Designing a minibinder against a DUF2917 protein

A tryptophan on a strand, with loops rich in charged residues nearby, marks our site on the DUF2917 domain-containing protein of Caenimonas sedimenti. Every structure and binding change here comes from computation, and none is measured.

The target reads: MLRPMESINVKPNVTRWFAVNLAEGATEELPPAEGRMVVHCRTGALWITHDGDPRDVILDENESYLVDRRDRMMVHALRGSGLEIEVGAG

Our starting minibinder, 92 residues long, reads: NPHVKIINPKNPRESVREGERLLRELEELVRRVSGPDGEELRRYARAAKAALERVKQAVDAGDLELIERRGKIFEIVLENIIKLLEKVRAQQ

In silico complex, binder last:
């Protein structure tokens, strides 16, 4: 059973990338990662918040946010957006 | 595609001043809204403030293309505040 063994056995030294497309106005919850997480706004525009954090992170095209809290993160698409989520050891 | 047009890259500092003035007026209106709708409006207002700060940074850098892009984001967030205020008034 490769997937459970990979998730149990390994805090990999490799970076994994996940592509996500959000329609304008979409709001998605991203769960916290155990390691480093970076949200890259490739197209469009994003508004990112964390539960309990008064900050509002605004990303334009080709900007990135190094996730610096483990609280629940909400990603709000201000326009139709393409984003990549980078997850790695950290 | 915001319909609210505030940021003109050809006159960027006056545009920022107009944006700041409008945001202050909206913040006053938002302050008067109680309950969960008021809390949501205040979240949008904080997002608008953050977006305007990023326009100011682009203005300071003299980057016209960036002023335009960040300006549109600011305008989208402002439009969302206006839409929610209209929704709140319609629910009376």
């Amino acid at each position: 059973m490769l997937r459970p063994m990979e998730s149990i056995n390994v805090k990999p030294n490799v970076t994994r990338w996940f592509a996500v497309n959000l329609a304008e106005g979409a709001t998605e919850e991203l769960p916290p990662a155990e390691g480093r997480m970076v949200v890259h706004c490739r197209t469009g525009a994003l508004w990112i918040t964390h539960d309990g954090d008064p900050r509002d992170v605004i990303l334009d095209e080709n900007e990135s946010y190094l996730v610096d809290r483990r609280d629940r993160m909400m990603v709000h698409a201000l326009r139709g957006s393409g984003l990549e989520i980078e997850v790695g050891a950290g | 595609n915001p319909h609210v047009k505030i940021i003109n890259p050809k006159n960027p500092r006056e545009s920022v001043r107009e944006g700041e003035r409008l945001l202050r007026e909206l913040e006053e209106l938002v302050r008067r809204v109680s309950g969960p709708d008021g809390e949501e409006l205040r979240r949008y207002a904080r997002a608008a403030k953050a977006a305007l700060e990023r326009v100011k940074q682009a203005v300071d850098a003299g980057d016209l293309e960036l002023i335009e892009r960040r300006g549109k984001i600011f305008e989208i967030v402002l439009e969302n505040i206006i839409k929610l205020l209209e929704k709140v008034r319609a629910q009376q």

The binder's second helix faces the target's W47, D56 and I58, while its third faces A45, D60, L78 and R79. Both reach the target's E63. Each trial makes one swap in the template, our best design so far.

In which direction does I76T move predicted binding? Sharply downward. The binder's I76, on the third helix, rests against the target's L78 and R79. With threonine the model cannot place the binder reliably, perhaps because a smaller, polar side chain covers that patch poorly.

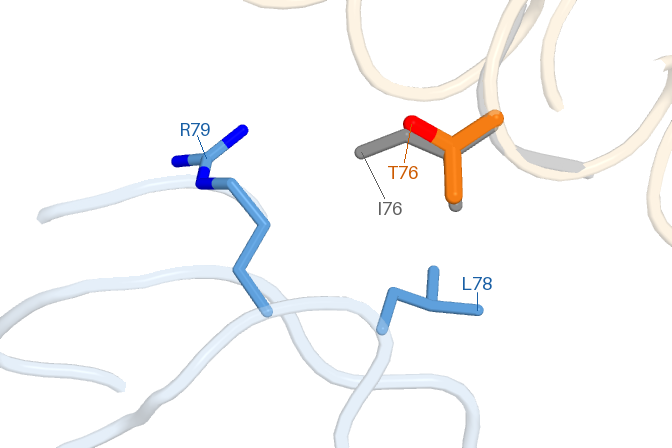
I76T laid onto the template's pose by the target's L78 and R79, with the old side chain gray, the new one orange and target residues blue. Here and below, any dashes link polar atoms that lie close in one sampled model; only those that persist from model to model count as bonds in the text.

Does R69G, on the same helix, raise predicted binding? No, it lowers it. Arginine forms a salt bridge with the target's D60, and glycine holds no lasting contact. The binder's R54 and R70 pair with D60 instead, apparently without making up the loss.

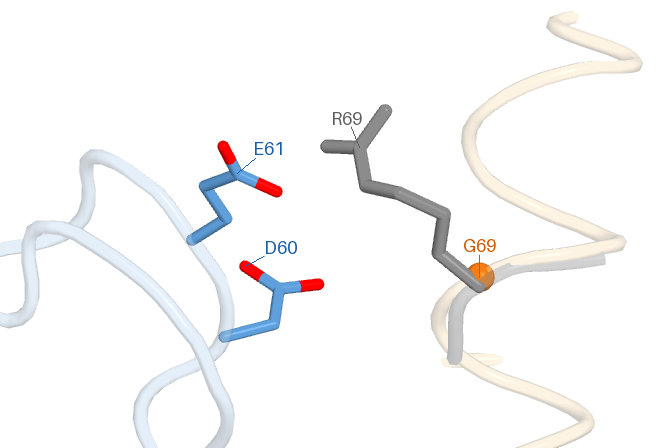
R69G near the target's D60 and E61.

Is modelled binding stronger or weaker with L66M? Neither; about equal. On this part of the third helix, neither leucine nor methionine keeps in touch with the target. The binder's R46 gains a hydrogen bond to the backbone of the target's P54, to no evident benefit.

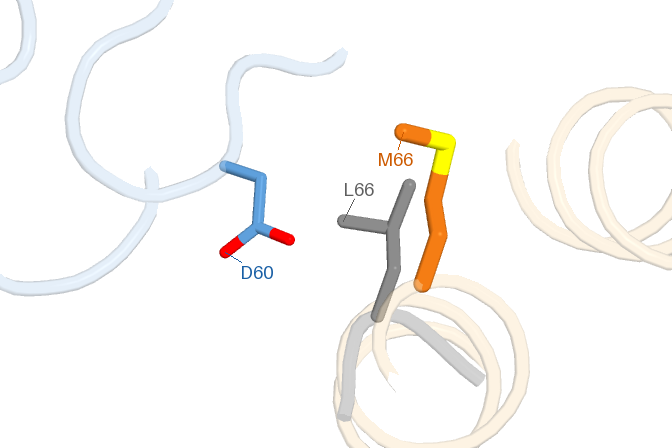
L66M near the target's D60.

Would R69F be expected to raise or lower binding? Lower it, and by a lot. No trustworthy pose emerges. Phenylalanine cannot replace arginine's bridge to the target's D60, and a bulky, oily ring beside an acidic loop may be worse than no side chain at all.

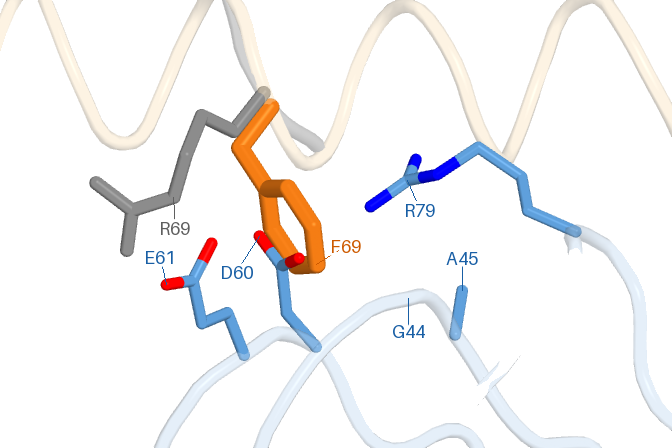
R69F laid onto the template's pose by the target's A45, D60, E61 and R79.

What happens to predicted affinity with I76W? It falls. Tryptophan still lies against the target's R79 but gives up isoleucine's contact with L78. Elsewhere, the binder's Y44 gains a hydrogen bond to the target's H76, and its R46 settles against D56. With threonine also faring poorly, position 76 seems to need isoleucine's shape as well as its oiliness.

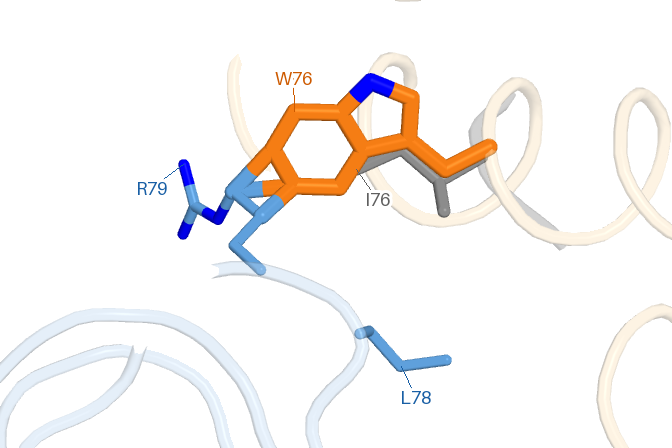
I76W beside the target's L78 and R79.

In short, what is the expected effect of K72E? It should enhance binding. Lysine, on the third helix, has no stable partner on the target, whereas glutamate forms a salt bridge with R79. Reversing the charge plausibly turns a mild repulsion into an attraction. The binder's R46 also comes to rest against the target's D56. K72E joins the template.

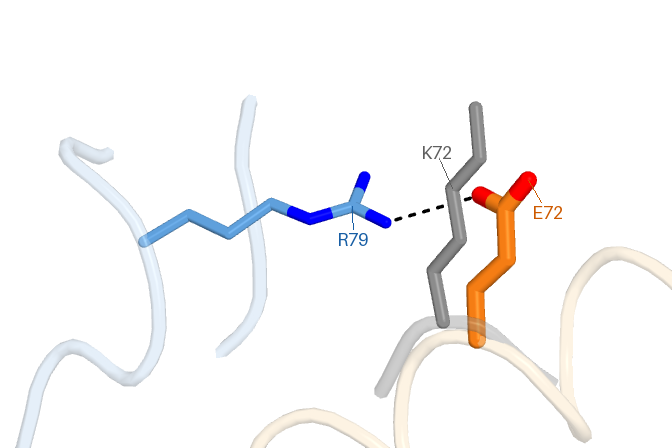
K72E beside the target's R79.

Which way does computed binding go with A47Q? Steeply down. The binder's A47, on the second helix, sits against the target's W47. With glutamine there is no dependable pose, which suggests that a long, polar side chain cannot fit where a methyl group meets the ring.

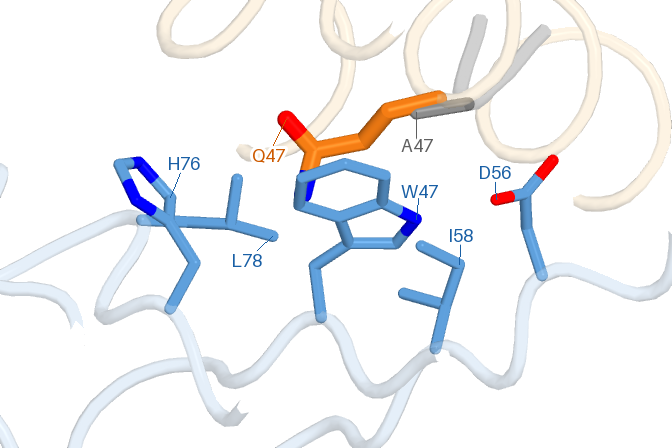
A47Q laid onto the template's pose by the target's W47, D56 and I58.

Does I73A raise modelled binding? No, it lowers it greatly. Isoleucine reaches from the third helix to the target's A45 and D60, while alanine only grazes I58. The binder's R54 picks up a bridge to D60, but its E72 loses the one to R79. Removing this bulk probably leaves a hollow and unsettles the neighbours.

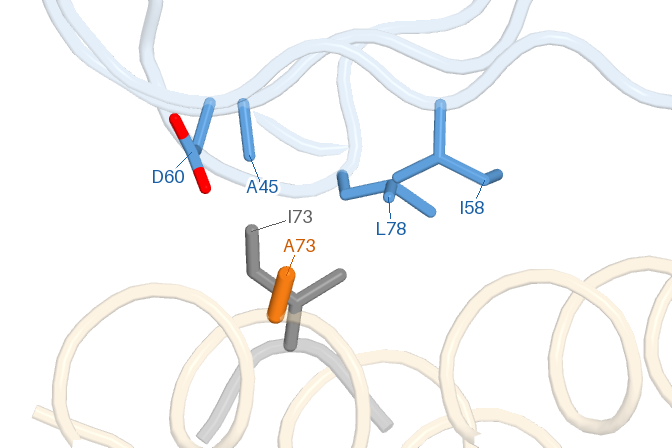
I73A among the target's A45, I58, D60 and L78.

Stronger or weaker: what is the prediction for Y44W? Stronger. In the current template this second-helix tyrosine leans on the target's W47 and hydrogen-bonds to H76. Tryptophan gives up that bond but spreads across W47, H76 and L78, and the broader nonpolar contact appears to be worth more. We carry Y44W forward with K72E.

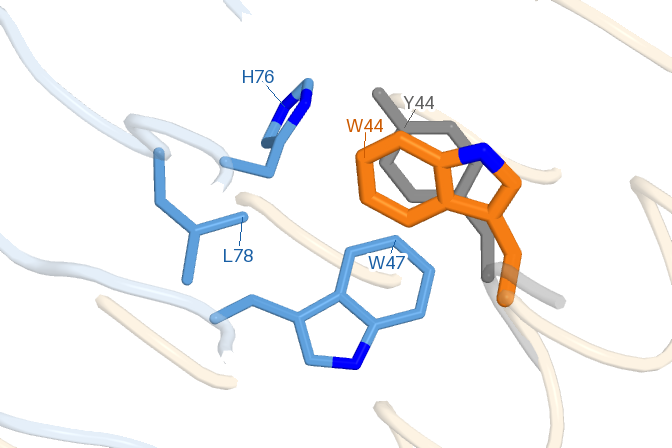
Y44W against the target's W47, H76 and L78.

Should we expect L64A to raise or lower binding? Neither; it likely leaves it unchanged. Leucine and alanine both stay clear of the target at this third-helix position, so trimming the side chain takes nothing from the interface. The template keeps leucine.

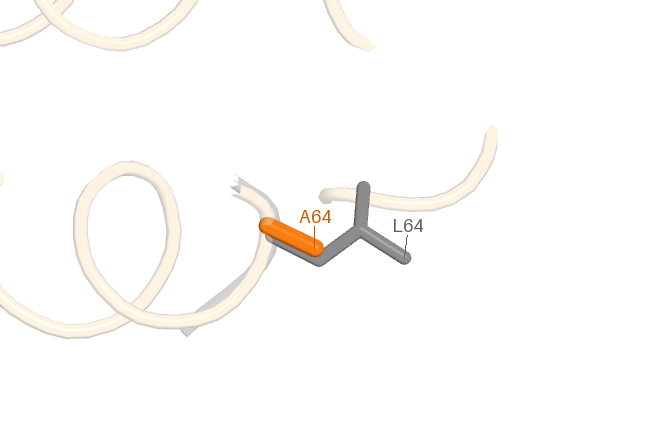
L64A, with no target residue close enough to draw.

What becomes of computed affinity with R69H? It drops. Histidine merely brushes the target's D60, where arginine makes a salt bridge. It is shorter and usually uncharged, so, as with glycine and phenylalanine, the missing positive charge and reach are the likely cost.

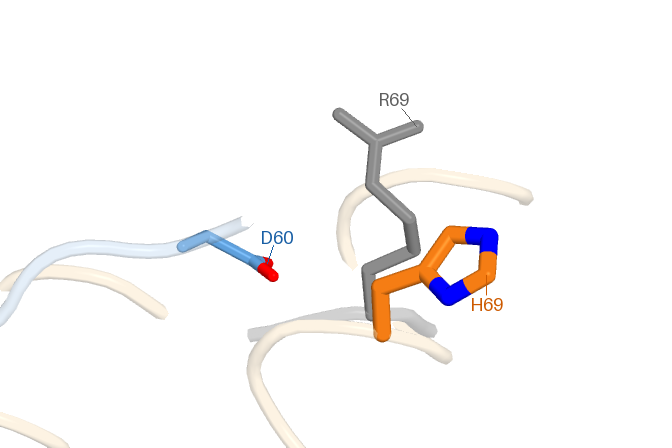
R69H beside the target's D60.

Briefly, what should A47N do to binding? It is expected to diminish it severely. Alanine's contact with the target's W47 gives way to a complex the model cannot settle on. Asparagine is shorter than glutamine, yet seemingly still too large or too polar for this spot.

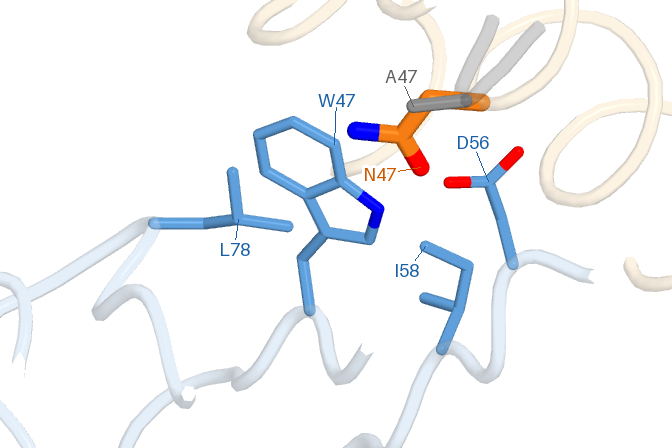
A47N laid onto the template's pose by the target's W47, D56 and I58.

Up or down: where does A50G take predicted binding? Far down. In this template the second-helix alanine lightly touches the target's D56 and I58, and glycine keeps only a faint contact with I58. So small a change in contacts hardly explains the loss. Glycine's tendency to loosen a helix may contribute.

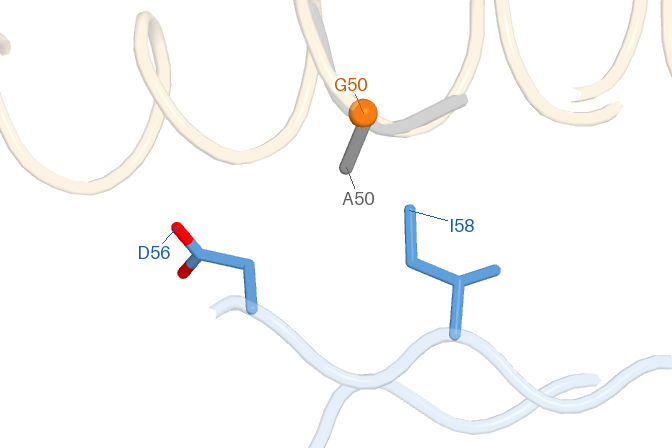
A50G beside the target's D56 and I58.

Does L66K raise computed binding? It does. Like leucine and methionine, lysine makes no persistent contact with the target, although the binder's R69 now lies against D60 as well as bridging to it. The cause is uncertain, but added positive charge may suit the acidic loop, which would fit neutral methionine making no difference. L66K enters the template.

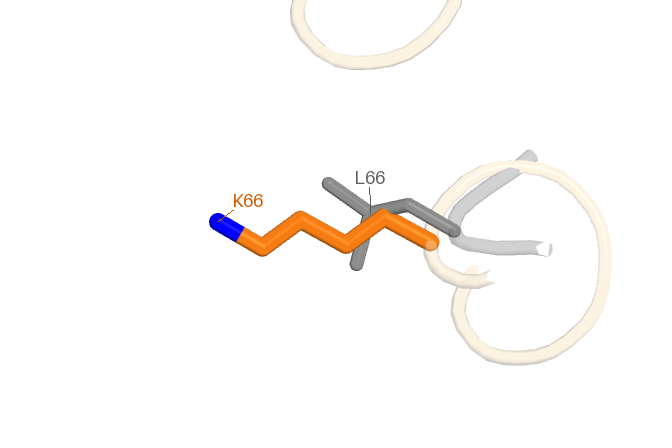
L66K, with no target residue close enough to draw.

Does R46P come out stronger or weaker in the model? Neither; roughly the same. From the second helix, arginine lies along the target's P54 and D56, hydrogen-bonding to the backbone of P54 and bridging to D56. Proline just skims D56, and the binder's R69 loses its snug fit against D60. The contacts do not explain why these losses, and a proline in a helix, cost so little. The template keeps arginine.

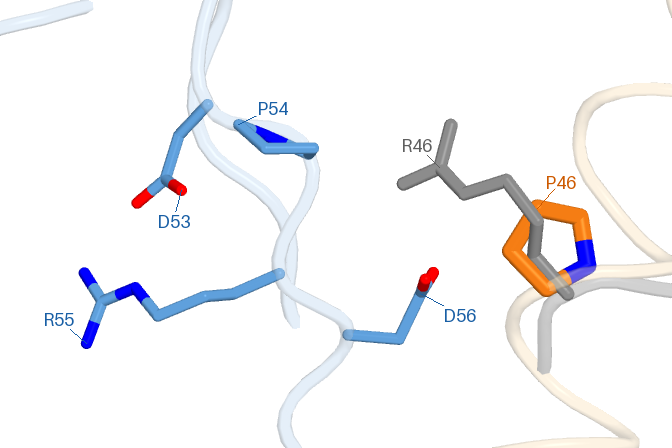
R46P by the target's loop of D53, P54, R55 and D56.

Is A47V predicted to raise or lower binding? Lower it, heavily. Valine keeps alanine's contact with the target's W47 and adds D56, but the binder's R43 comes away from W47, and its R46 loses both its hydrogen bond and its close fit to P54. Since nonpolar valine suffers along with glutamine and asparagine, size is the likeliest shared problem.

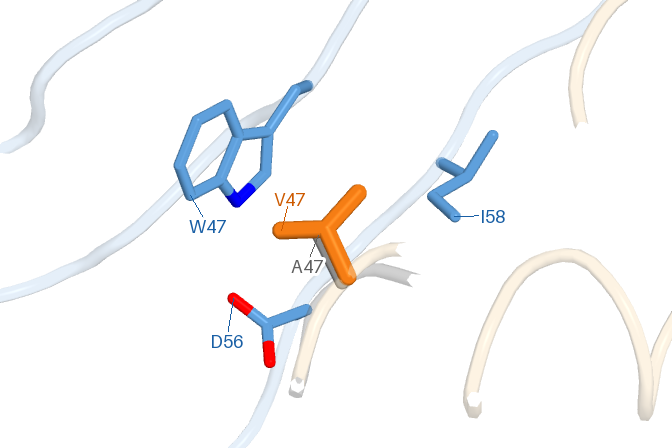
A47V among the target's W47, D56 and I58.

The best design carries K72E, Y44W and L66K. Its predicted binding is far better than the start's, and its interface is modelled with confidence.

Its sequence reads: NPHVKIINPKNPRESVREGERLLRELEELVRRVSGPDGEELRRWARAAKAALERVKQAVDAGDLEKIERRGEIFEIVLENIIKLLEKVRAQQ

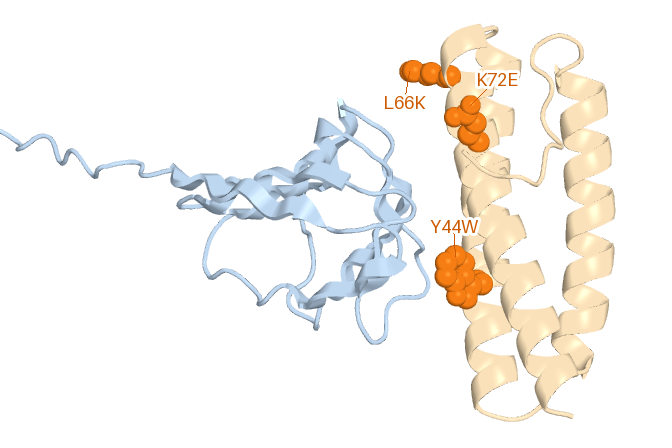
The whole final complex, with the target pale blue, the binder pale orange and the side chains that differ from the start as orange spheres.

So what does this target want? The predictions favor a closely fitted nonpolar centre. On the binder's second helix, that means tryptophan at 44 to cover the target's W47, H76 and L78, alanine at 47 against W47, and alanine at 50. On the third, it means isoleucine at 73 against the target's A45 and D60, and isoleucine at 76 against L78 and R79.

Around that centre they favor complementary charges: binder R69 for the target's D60, binder E72 for its R79, and lysine at 66, whose benefit seems indirect. The binder's R54 and R70 bridge to the target's E63, and its R43 and V77 touch W47 and L78 respectively, but their importance is untested. Binder positions 46 and 64 tolerate the swaps tried.

The predictions weigh against enlarging the binder's A47, shrinking its A50 or I73, replacing its I76 with something small and polar or very bulky, and taking the positive charge from its R69.